# Mutating a nanobody against a DUF2283 protein

The target is a DUF2283 domain-containing protein from Microcella sp., and the sequence used here may be one domain of it.

Target sequence: MDIQFDPEADAAYISLRGNESTYSHMVALDPESAGGMFNFDFDTDGLLMGVEILGARLLLHPDVLSASGGSAVSSGL

Starting nanobody: QVQLQESGGGLVQAGGSLRLSCAASGRTDSIRYIGWFRQAPGTEREFVAAIIWSSGSTYYADSVKGRFTISIDKAKNTVYLQMNSLKPEDTAVYYCAASVRDSSGNVGYYWGQGTQVTVSS

Modelled complex:
């Protein structure tokens, strides 16, 4: 699991893909219902392979953003 | 590679309208979505609106909902931002960006050069 943050796009990407996952499609949540802008990437087997968060500075803790480009943040998993 | 070219910026009175264009070229089959962003001097670049390349589903920042409309013409590989009821606080350089998944499965962003929008009171 890996989190990448692009500060110009204000977008964070949480990678959940396994080896040899093949992208199939993206499902976007309604921003009003979700309280933010989340895009969910699924593979051809219907497994979640990634989550993109637009407006990452408003939706993610600053400690998560400052750690981006390294190990994924995990707590009690 | 994806290249993006913005156009349509200019000077407009408050309450007026402008339409921005974002023409995409290159490997447009790899585009996940096109987003519009804006940056005023001394501020961070902020999200404005996005459209899913394949489905046409749209998203808007709260500050522009009801005033801005994003649309796509896939035959022209062009995304439009119709900006109505413009306010002085909408003054910024507007950038389009493409969210792209490369052949290695990584997500990255390609940017246009920007177009200036100035809204006078």
């Amino acid at each position: 699991m890996d989190i990448q943050f692009d500060p110009e796009a204000d977008a964070a990407y949480i990678s959940l893909r396994g080896n040899e996952s093949t992208y199939s499609h993206m499902v976007a949540l309604d921003p009003e219902s979700a309280g933010g802008m989340f895009n969910f990437d699924f593979d051809t087997d219907g497994l979640l392979m990634g989550v993109e968060i637009l407006g990452a500075r408003l939706l993610l803790h600053p400690d998560v953003l400052s750690a981006s480009g390294g190990s994924a943040v995990s707590s009690g998993l | 590679q994806v290249q993006l070219q913005e156009s349509g910026g200019g000077l407009v009175q408050a309450g007026g309208s402008l339409r921005l264009s974002c023409a995409a070229s290159g490997r447009t089959d790899s585009i996940r979505y096109i987003g519009w962003f804006r940056q005023a001097p001394g501020t961070e670049r902020e999200f404005v609106a996005a459209i899913i390349w394949s489905s046409g589903s749209t998203y808007y920042a709260d500050s522009v909902k009801g005033r801005f409309t994003i649309s796509i013409d896939k035959a022209k590989n062009t995304v439009y931002l119709q900006m109505n009821s413009l306010k002085p606080e909408d003054t910024a350089v507007y950038y389009c960006a493409a969210s792209v998944r490369d052949s290695s499965g990584n997500v990255g962003y390609y940017w246009g050069q920007g177009t200036q929008v100035t809204v006078s009171s």

Residues are numbered sequentially along each chain, not by an antibody scheme. Every structure and every change in binding described here is computed, and none is measured.

The site covers the target's strands and neighbouring loops and helices. Target residues M26, A28, P31, M37 and L54 offer hydrophobic surface, while D41 and E52 place negative charge on the strands. The target also presents two tyrosines, Y13 and Y23, and further charges at E8, R17, E32 and R57.

In the starting nanobody, CDR1 meets target M26, D41, E52 and L54, and CDR2 lies against hydrophobic residues. CDR3 reaches target Y13, Y23 and the two strand acids, among others. The framework takes part too, with aromatic contacts and salt bridges.

Each variant is made from the best design so far, called the incumbent, and is compared with it. Mutations always refer to the binder.

## S104H

S104H seems not to matter for predicted binding, so the starting design remains the incumbent. This CDR3 serine only grazes target R17. With histidine, the position makes a backbone hydrogen bond to that arginine, and elsewhere binder R45 gains a salt bridge with target E8. Neither addition brings an advantage, a reminder that a model can acquire contacts without improving.

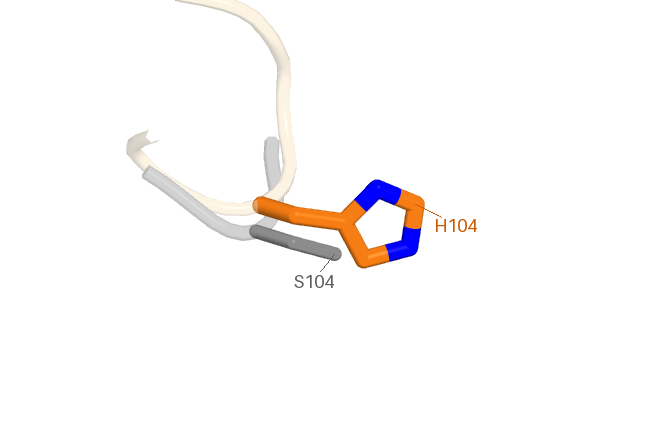
S104H is shown with the old side chain in gray and the new one in orange; target residues, blue in these close-ups, are too distant to be drawn here. Dashes in these pictures mark polar contacts in a single prediction; only those that persist from model to model count as bonds in the text.

## R32N + R101Y

The R32N + R101Y variant looks, in prediction, like a worse binder than the incumbent and is dropped. Before the change, R32 in CDR1 rests on target M26 and forms salt bridges with target D41 and E52. R101 in CDR3 also pairs with target D41, while touching target Y23 and hydrogen-bonding to target Y13.

The variant cannot be placed reliably on the target, so its contacts are unknown. Removing two positive charges from an acidic patch is a plausible cause of the setback, but this comparison cannot divide the blame between the mutations.

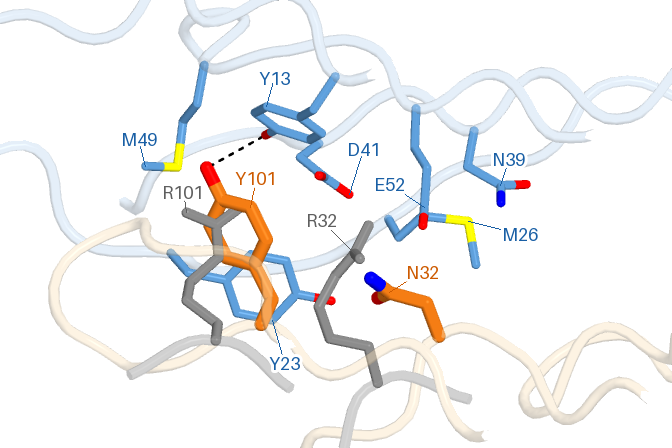
R32N + R101Y is shown with target Y13, Y23, M26, D41 and E52 among the surrounding residues.

## I34V

When I34V is applied, binding is expected to persist about unchanged, and the incumbent stays. Although position 34 belongs to CDR1, neither isoleucine nor valine keeps up any contact with the target. Trimming one carbon from such a side chain probably leaves the binding surface much as it was.

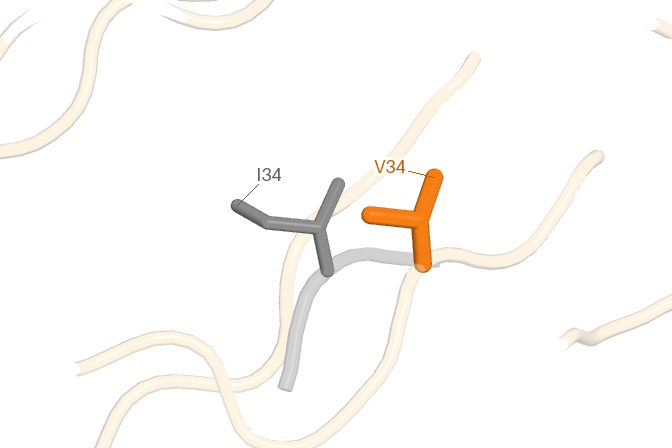
I34V is shown with no target residue near enough to be drawn.

## Y33M

As I read the prediction, Y33M is a non-event for binding, and it is not kept. The CDR1 tyrosine lies against target M26, E52 and L54 and hydrogen-bonds to that glutamate. Methionine, flexible and lacking a hydroxyl, gives up those contacts and settles against target M37. One reading is an even trade, in which the new hydrophobic contact makes up for what the tyrosine supplied.

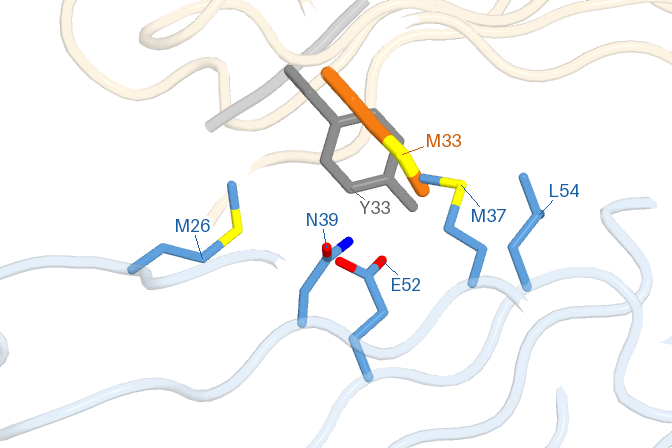
Y33M is shown beside target M26, M37, N39, E52 and L54.

## R101S

R101S appears to make little difference to modelled binding, so the incumbent keeps its arginine. The short serine still touches target Y23, but it loses the salt bridge with target D41 and the hydrogen bond to target Y13.

These CDR3 contacts therefore look dispensable, perhaps because binder R32 also pairs with target D41. That casts suspicion on R32N in the earlier double mutant, although tolerating serine at 101 does not guarantee tolerating tyrosine.

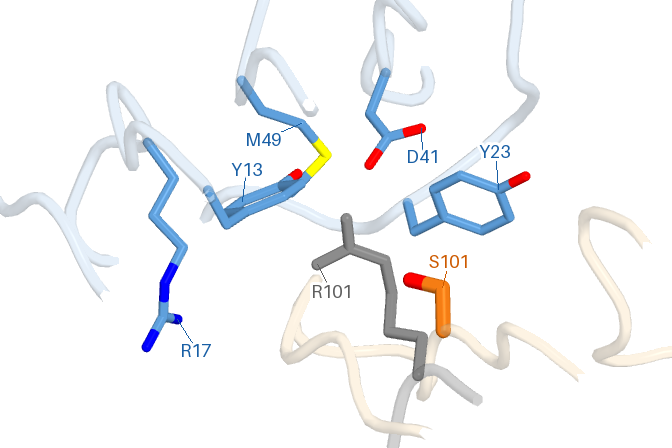
R101S is shown with target Y13, R17, Y23, D41 and M49.

## Y33W

The Y33W variant is predicted to be a far better binder than the incumbent and takes its place. Like tyrosine, tryptophan contacts target E52 and L54 and hydrogen-bonds to the glutamate. Like methionine, it contacts target M37 in place of M26.

The three residues together suggest an explanation. Tyrosine supplies the hydrogen bond and methionine reaches target M37, but the broad indole ring, with its NH donor, does both. The salt bridge between binder R45 and target E8 also appears, though it came with S104H to no benefit and is a less likely cause.

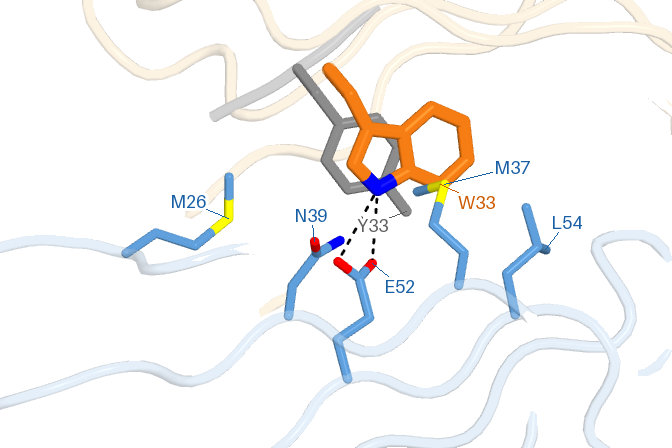
Y33W is shown among target M26, M37, N39, E52 and L54.

## S99T

With S99T applied, predicted binding weakens sharply, and the mutation is discarded. The CDR3 serine hydrogen-bonds to target E52, whereas threonine hardly reaches that residue.

Threonine still has a hydroxyl, so the likely trouble is its extra methyl group. Binder R32, W33 and Y109 also converge on target E52, and a branched side chain may lack the room to aim its hydroxyl properly. A substitution that is conservative on paper can be costly in a crowded polar network.

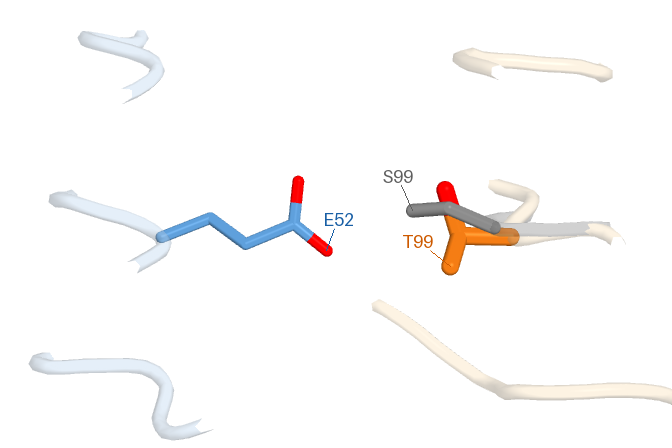
S99T is shown next to target E52.

## S104G

To my eye, S104G leaves computed binding about where it was, and the incumbent stands. In the W33 background, S104 already makes a backbone hydrogen bond to target R17, and glycine preserves it. A bond through the main chain needs no particular side chain, which may be why serine, histidine and glycine all serve at this CDR3 position.

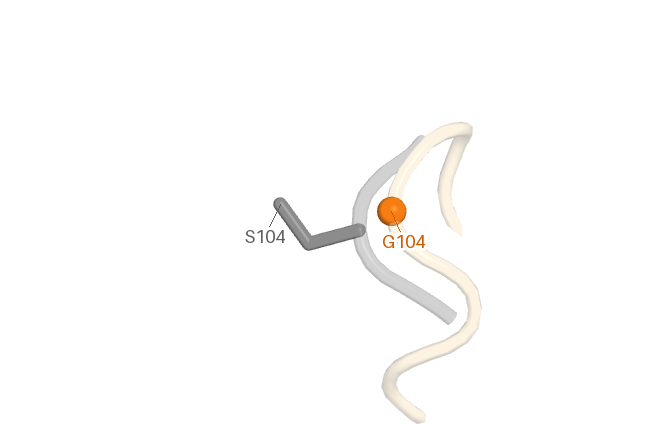
S104G is shown alone, as no target residue lies close enough to draw.

## N106D

N106D seems neither to help nor to hurt predicted binding and is not carried forward. The CDR3 asparagine hydrogen-bonds to target R17, and aspartate turns that contact into a salt bridge. Pairing opposite charges sounds like an upgrade, but charged groups also pay more to shed their water. The two effects may roughly cancel here.

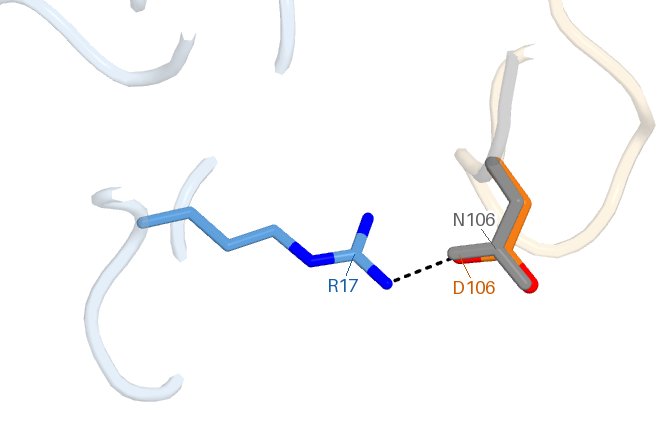
N106D is shown with target R17.

## Y110S

The Y110S variant looks like neither a better nor a worse binder in the model, so the incumbent is unchanged. Neither residue at this CDR3 position makes a lasting contact with the target. Elsewhere, binder R101 loses its hydrogen bond to target Y13, and the lack of a penalty agrees with what R101S suggests about that bond.

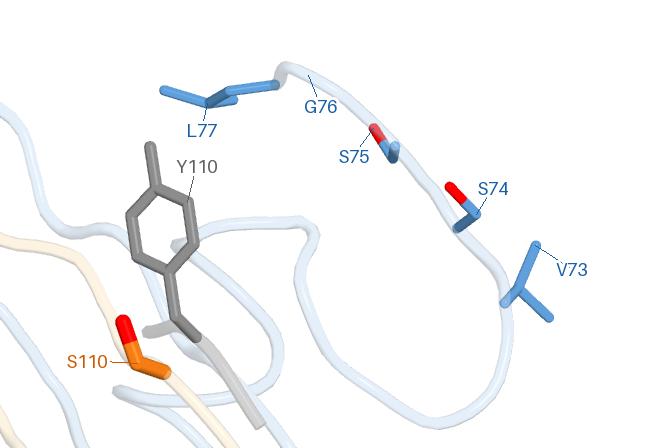
Y110S is shown with the target stretch from V73 to L77.

## R32Y

Once R32Y is made, binding is expected to weaken greatly, so the arginine stays. Tyrosine keeps the contact with target M26 and adds packing and a hydrogen bond with target Y23, but it cannot replace the salt bridges to target D41 and E52.

CDR3 contacts shift as well. Binder R101 gains a salt bridge with target E52, moves away from the like charge of target R17 and loses its bond to target Y13. Binder G105 loses a backbone hydrogen bond to target R17. Both variants that lack R32 fare poorly, which suggests that the acidic pair needs a positive charge delivered from this particular position.

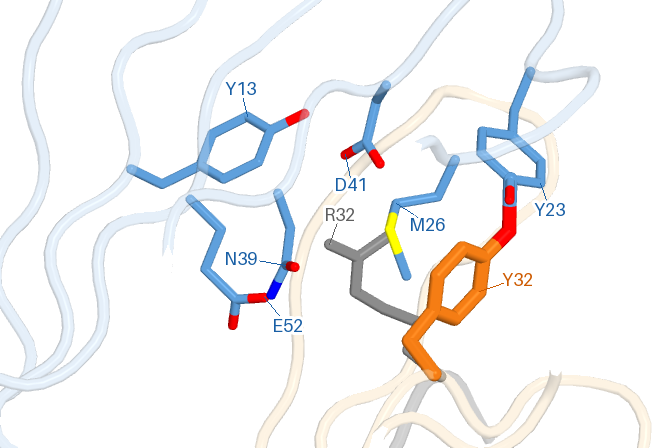
R32Y is shown with target Y13, Y23, M26, N39, D41 and E52.

## I52E

I read I52E as a gain for predicted binding, and it joins Y33W in the incumbent. This CDR2 position shares its number with target E52 only by coincidence. The isoleucine leans on target M26, while the new glutamate lies against target A28 and M37. Binder Y59 also gains contact with target G35, and binder G105 loses its backbone bond to target R17.

Glutamate is a surprising fit for a hydrophobic patch, and it forms no salt bridge here. The benefit may come from its methylene groups or from the adjustment at binder Y59, but the contacts do not fully explain it.

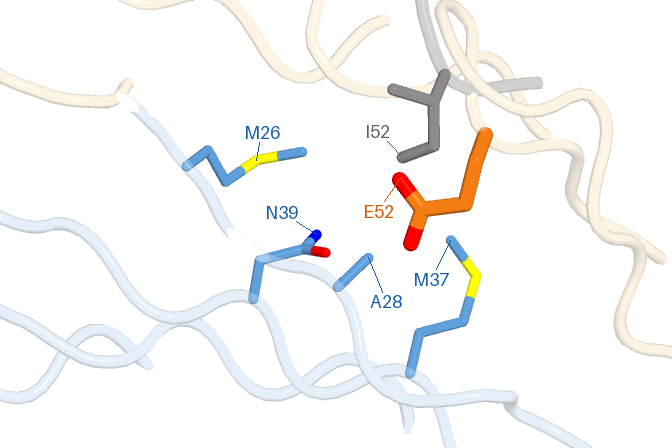
I52E is shown beside target M26, A28, M37 and N39.

## Y59P

Y59P seems to hurt modelled binding badly and is rejected. The CDR2 tyrosine spreads across target P31, G35, G36 and M37 and hydrogen-bonds to the backbone of G35. Proline retains only the contact with target P31.

The losses extend further: binder E52 leaves target M37, and framework residues F37 and W111 lose touch with target A9 and E8, respectively. Proline restricts the backbone and lacks an amide hydrogen, so it may disturb how the whole nanobody sits.

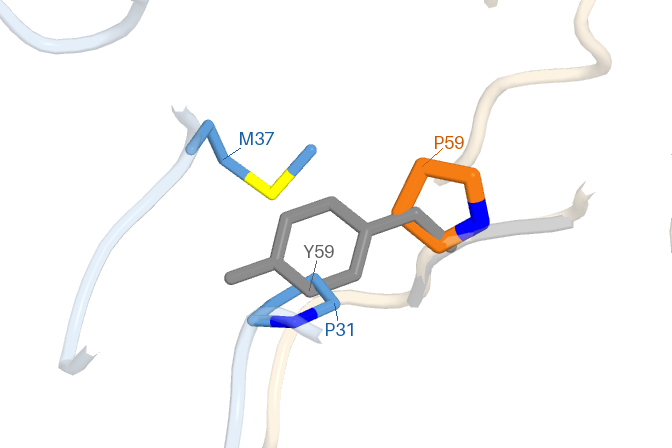
Y59P is shown with target P31 and M37, with the old binder laid onto the new pose.

## E52L + Y110V

The E52L + Y110V variant comes out as a better predicted binder than the incumbent, and both mutations are carried forward. Leucine keeps the glutamate's contacts with target A28 and M37 and adds target P31. Valine at 110, like the tyrosine before it, has no persistent target contact. Meanwhile, binder A50 and Y59 lose their contacts with target M37.

Leucine is the more plausible contributor, since it covers a nonpolar patch without bringing a charge to it. Neither mutation is tested alone, however, so the gain belongs to the pair.

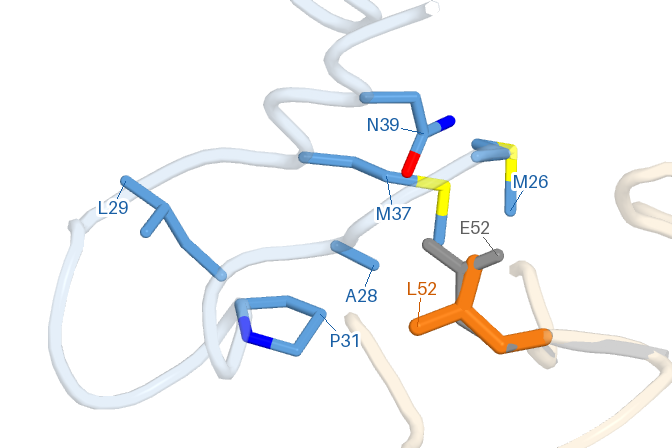
E52L is shown with target M26, A28, L29, P31, M37 and N39.

## G105D

With G105D in place, predicted binding holds about steady, and the incumbent keeps its glycine. That CDR3 glycine only brushes target R17. Aspartate instead rests against target Y23 and hydrogen-bonds to its backbone. As at binder positions 104 and 106, a new polar contact brings no clear return, possibly because water satisfies these groups about as well.

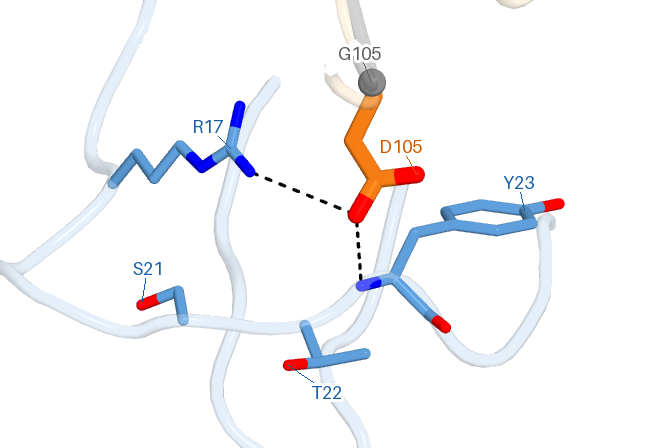
G105D is shown with target R17, S21, T22 and Y23.

## Y59R

The way I see it, Y59R is a loss for computed binding, and the tyrosine is retained. Arginine preserves the contacts with target P31 and G36 and the hydrogen bond to the backbone of target G35. It gains contact with target M37 but no longer packs against G35.

Such similar contacts explain the loss only in part. A flat, rigid ring may suit this glycine-containing loop better than a flexible, charged chain, an inference that also fits the larger loss with proline.

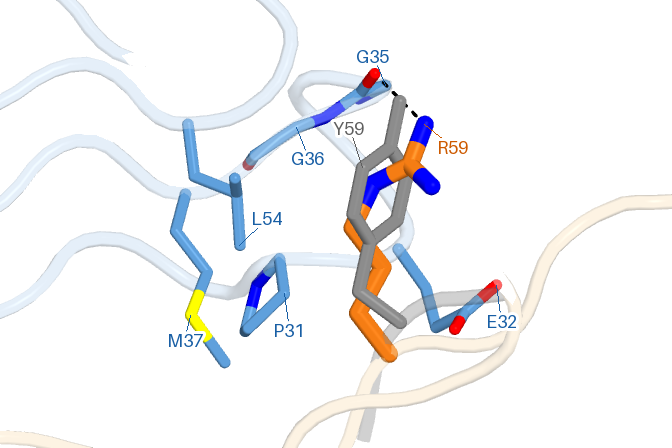
Y59R is shown among target P31, E32, G35, G36, M37 and L54.

## The final design: Y33W + I52L + Y110V

The best design overall differs from the start by Y33W + I52L + Y110V, with position 52 reaching leucine by way of glutamate. It is predicted to bind far better than the starting nanobody, and its interface is modelled with confidence.

Final sequence: QVQLQESGGGLVQAGGSLRLSCAASGRTDSIRWIGWFRQAPGTEREFVAAILWSSGSTYYADSVKGRFTISIDKAKNTVYLQMNSLKPEDTAVYYCAASVRDSSGNVGYVWGQGTQVTVSS

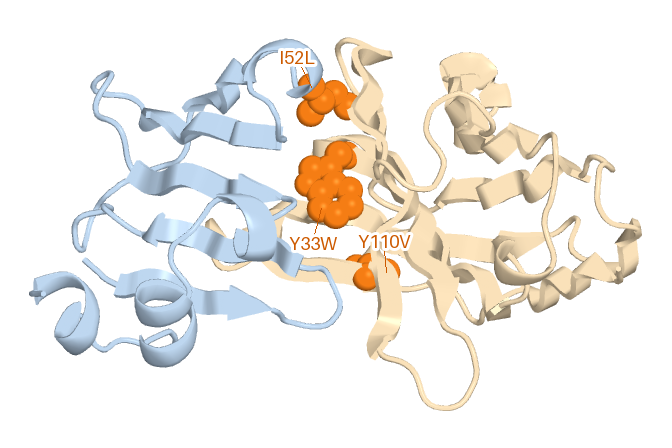
The whole final complex is shown with the target in pale blue, the binder in pale orange and the side chains that differ from the start as orange spheres.

## What this target wants from a binder

The predictions favor a precise set of partners for target D41 and E52. On the binder, that means arginine at 32 to pair with both acids, a small serine at 99 to hydrogen-bond to the glutamate, and tryptophan at 33 to bond to it while covering target M37 and L54.

In CDR2, they favor a side chain at 52 that reaches target A28 and M37, with leucine in the best design, and tyrosine at 59 to lie along target P31, G35 and G36. Binder F37, F47, V107, Y109 and W111 add packing, and binder E44, R45 and K65 add salt bridges, though no variant tests these positions.

The predictions argue against removing the charge at binder position 32, adding a branch at 99, or replacing the ring at 59 with proline or arginine. They are largely indifferent to the single mutations tried at 34, 101, 104 to 106 and 110, where even an extra hydrogen bond or salt bridge earns no clear advantage.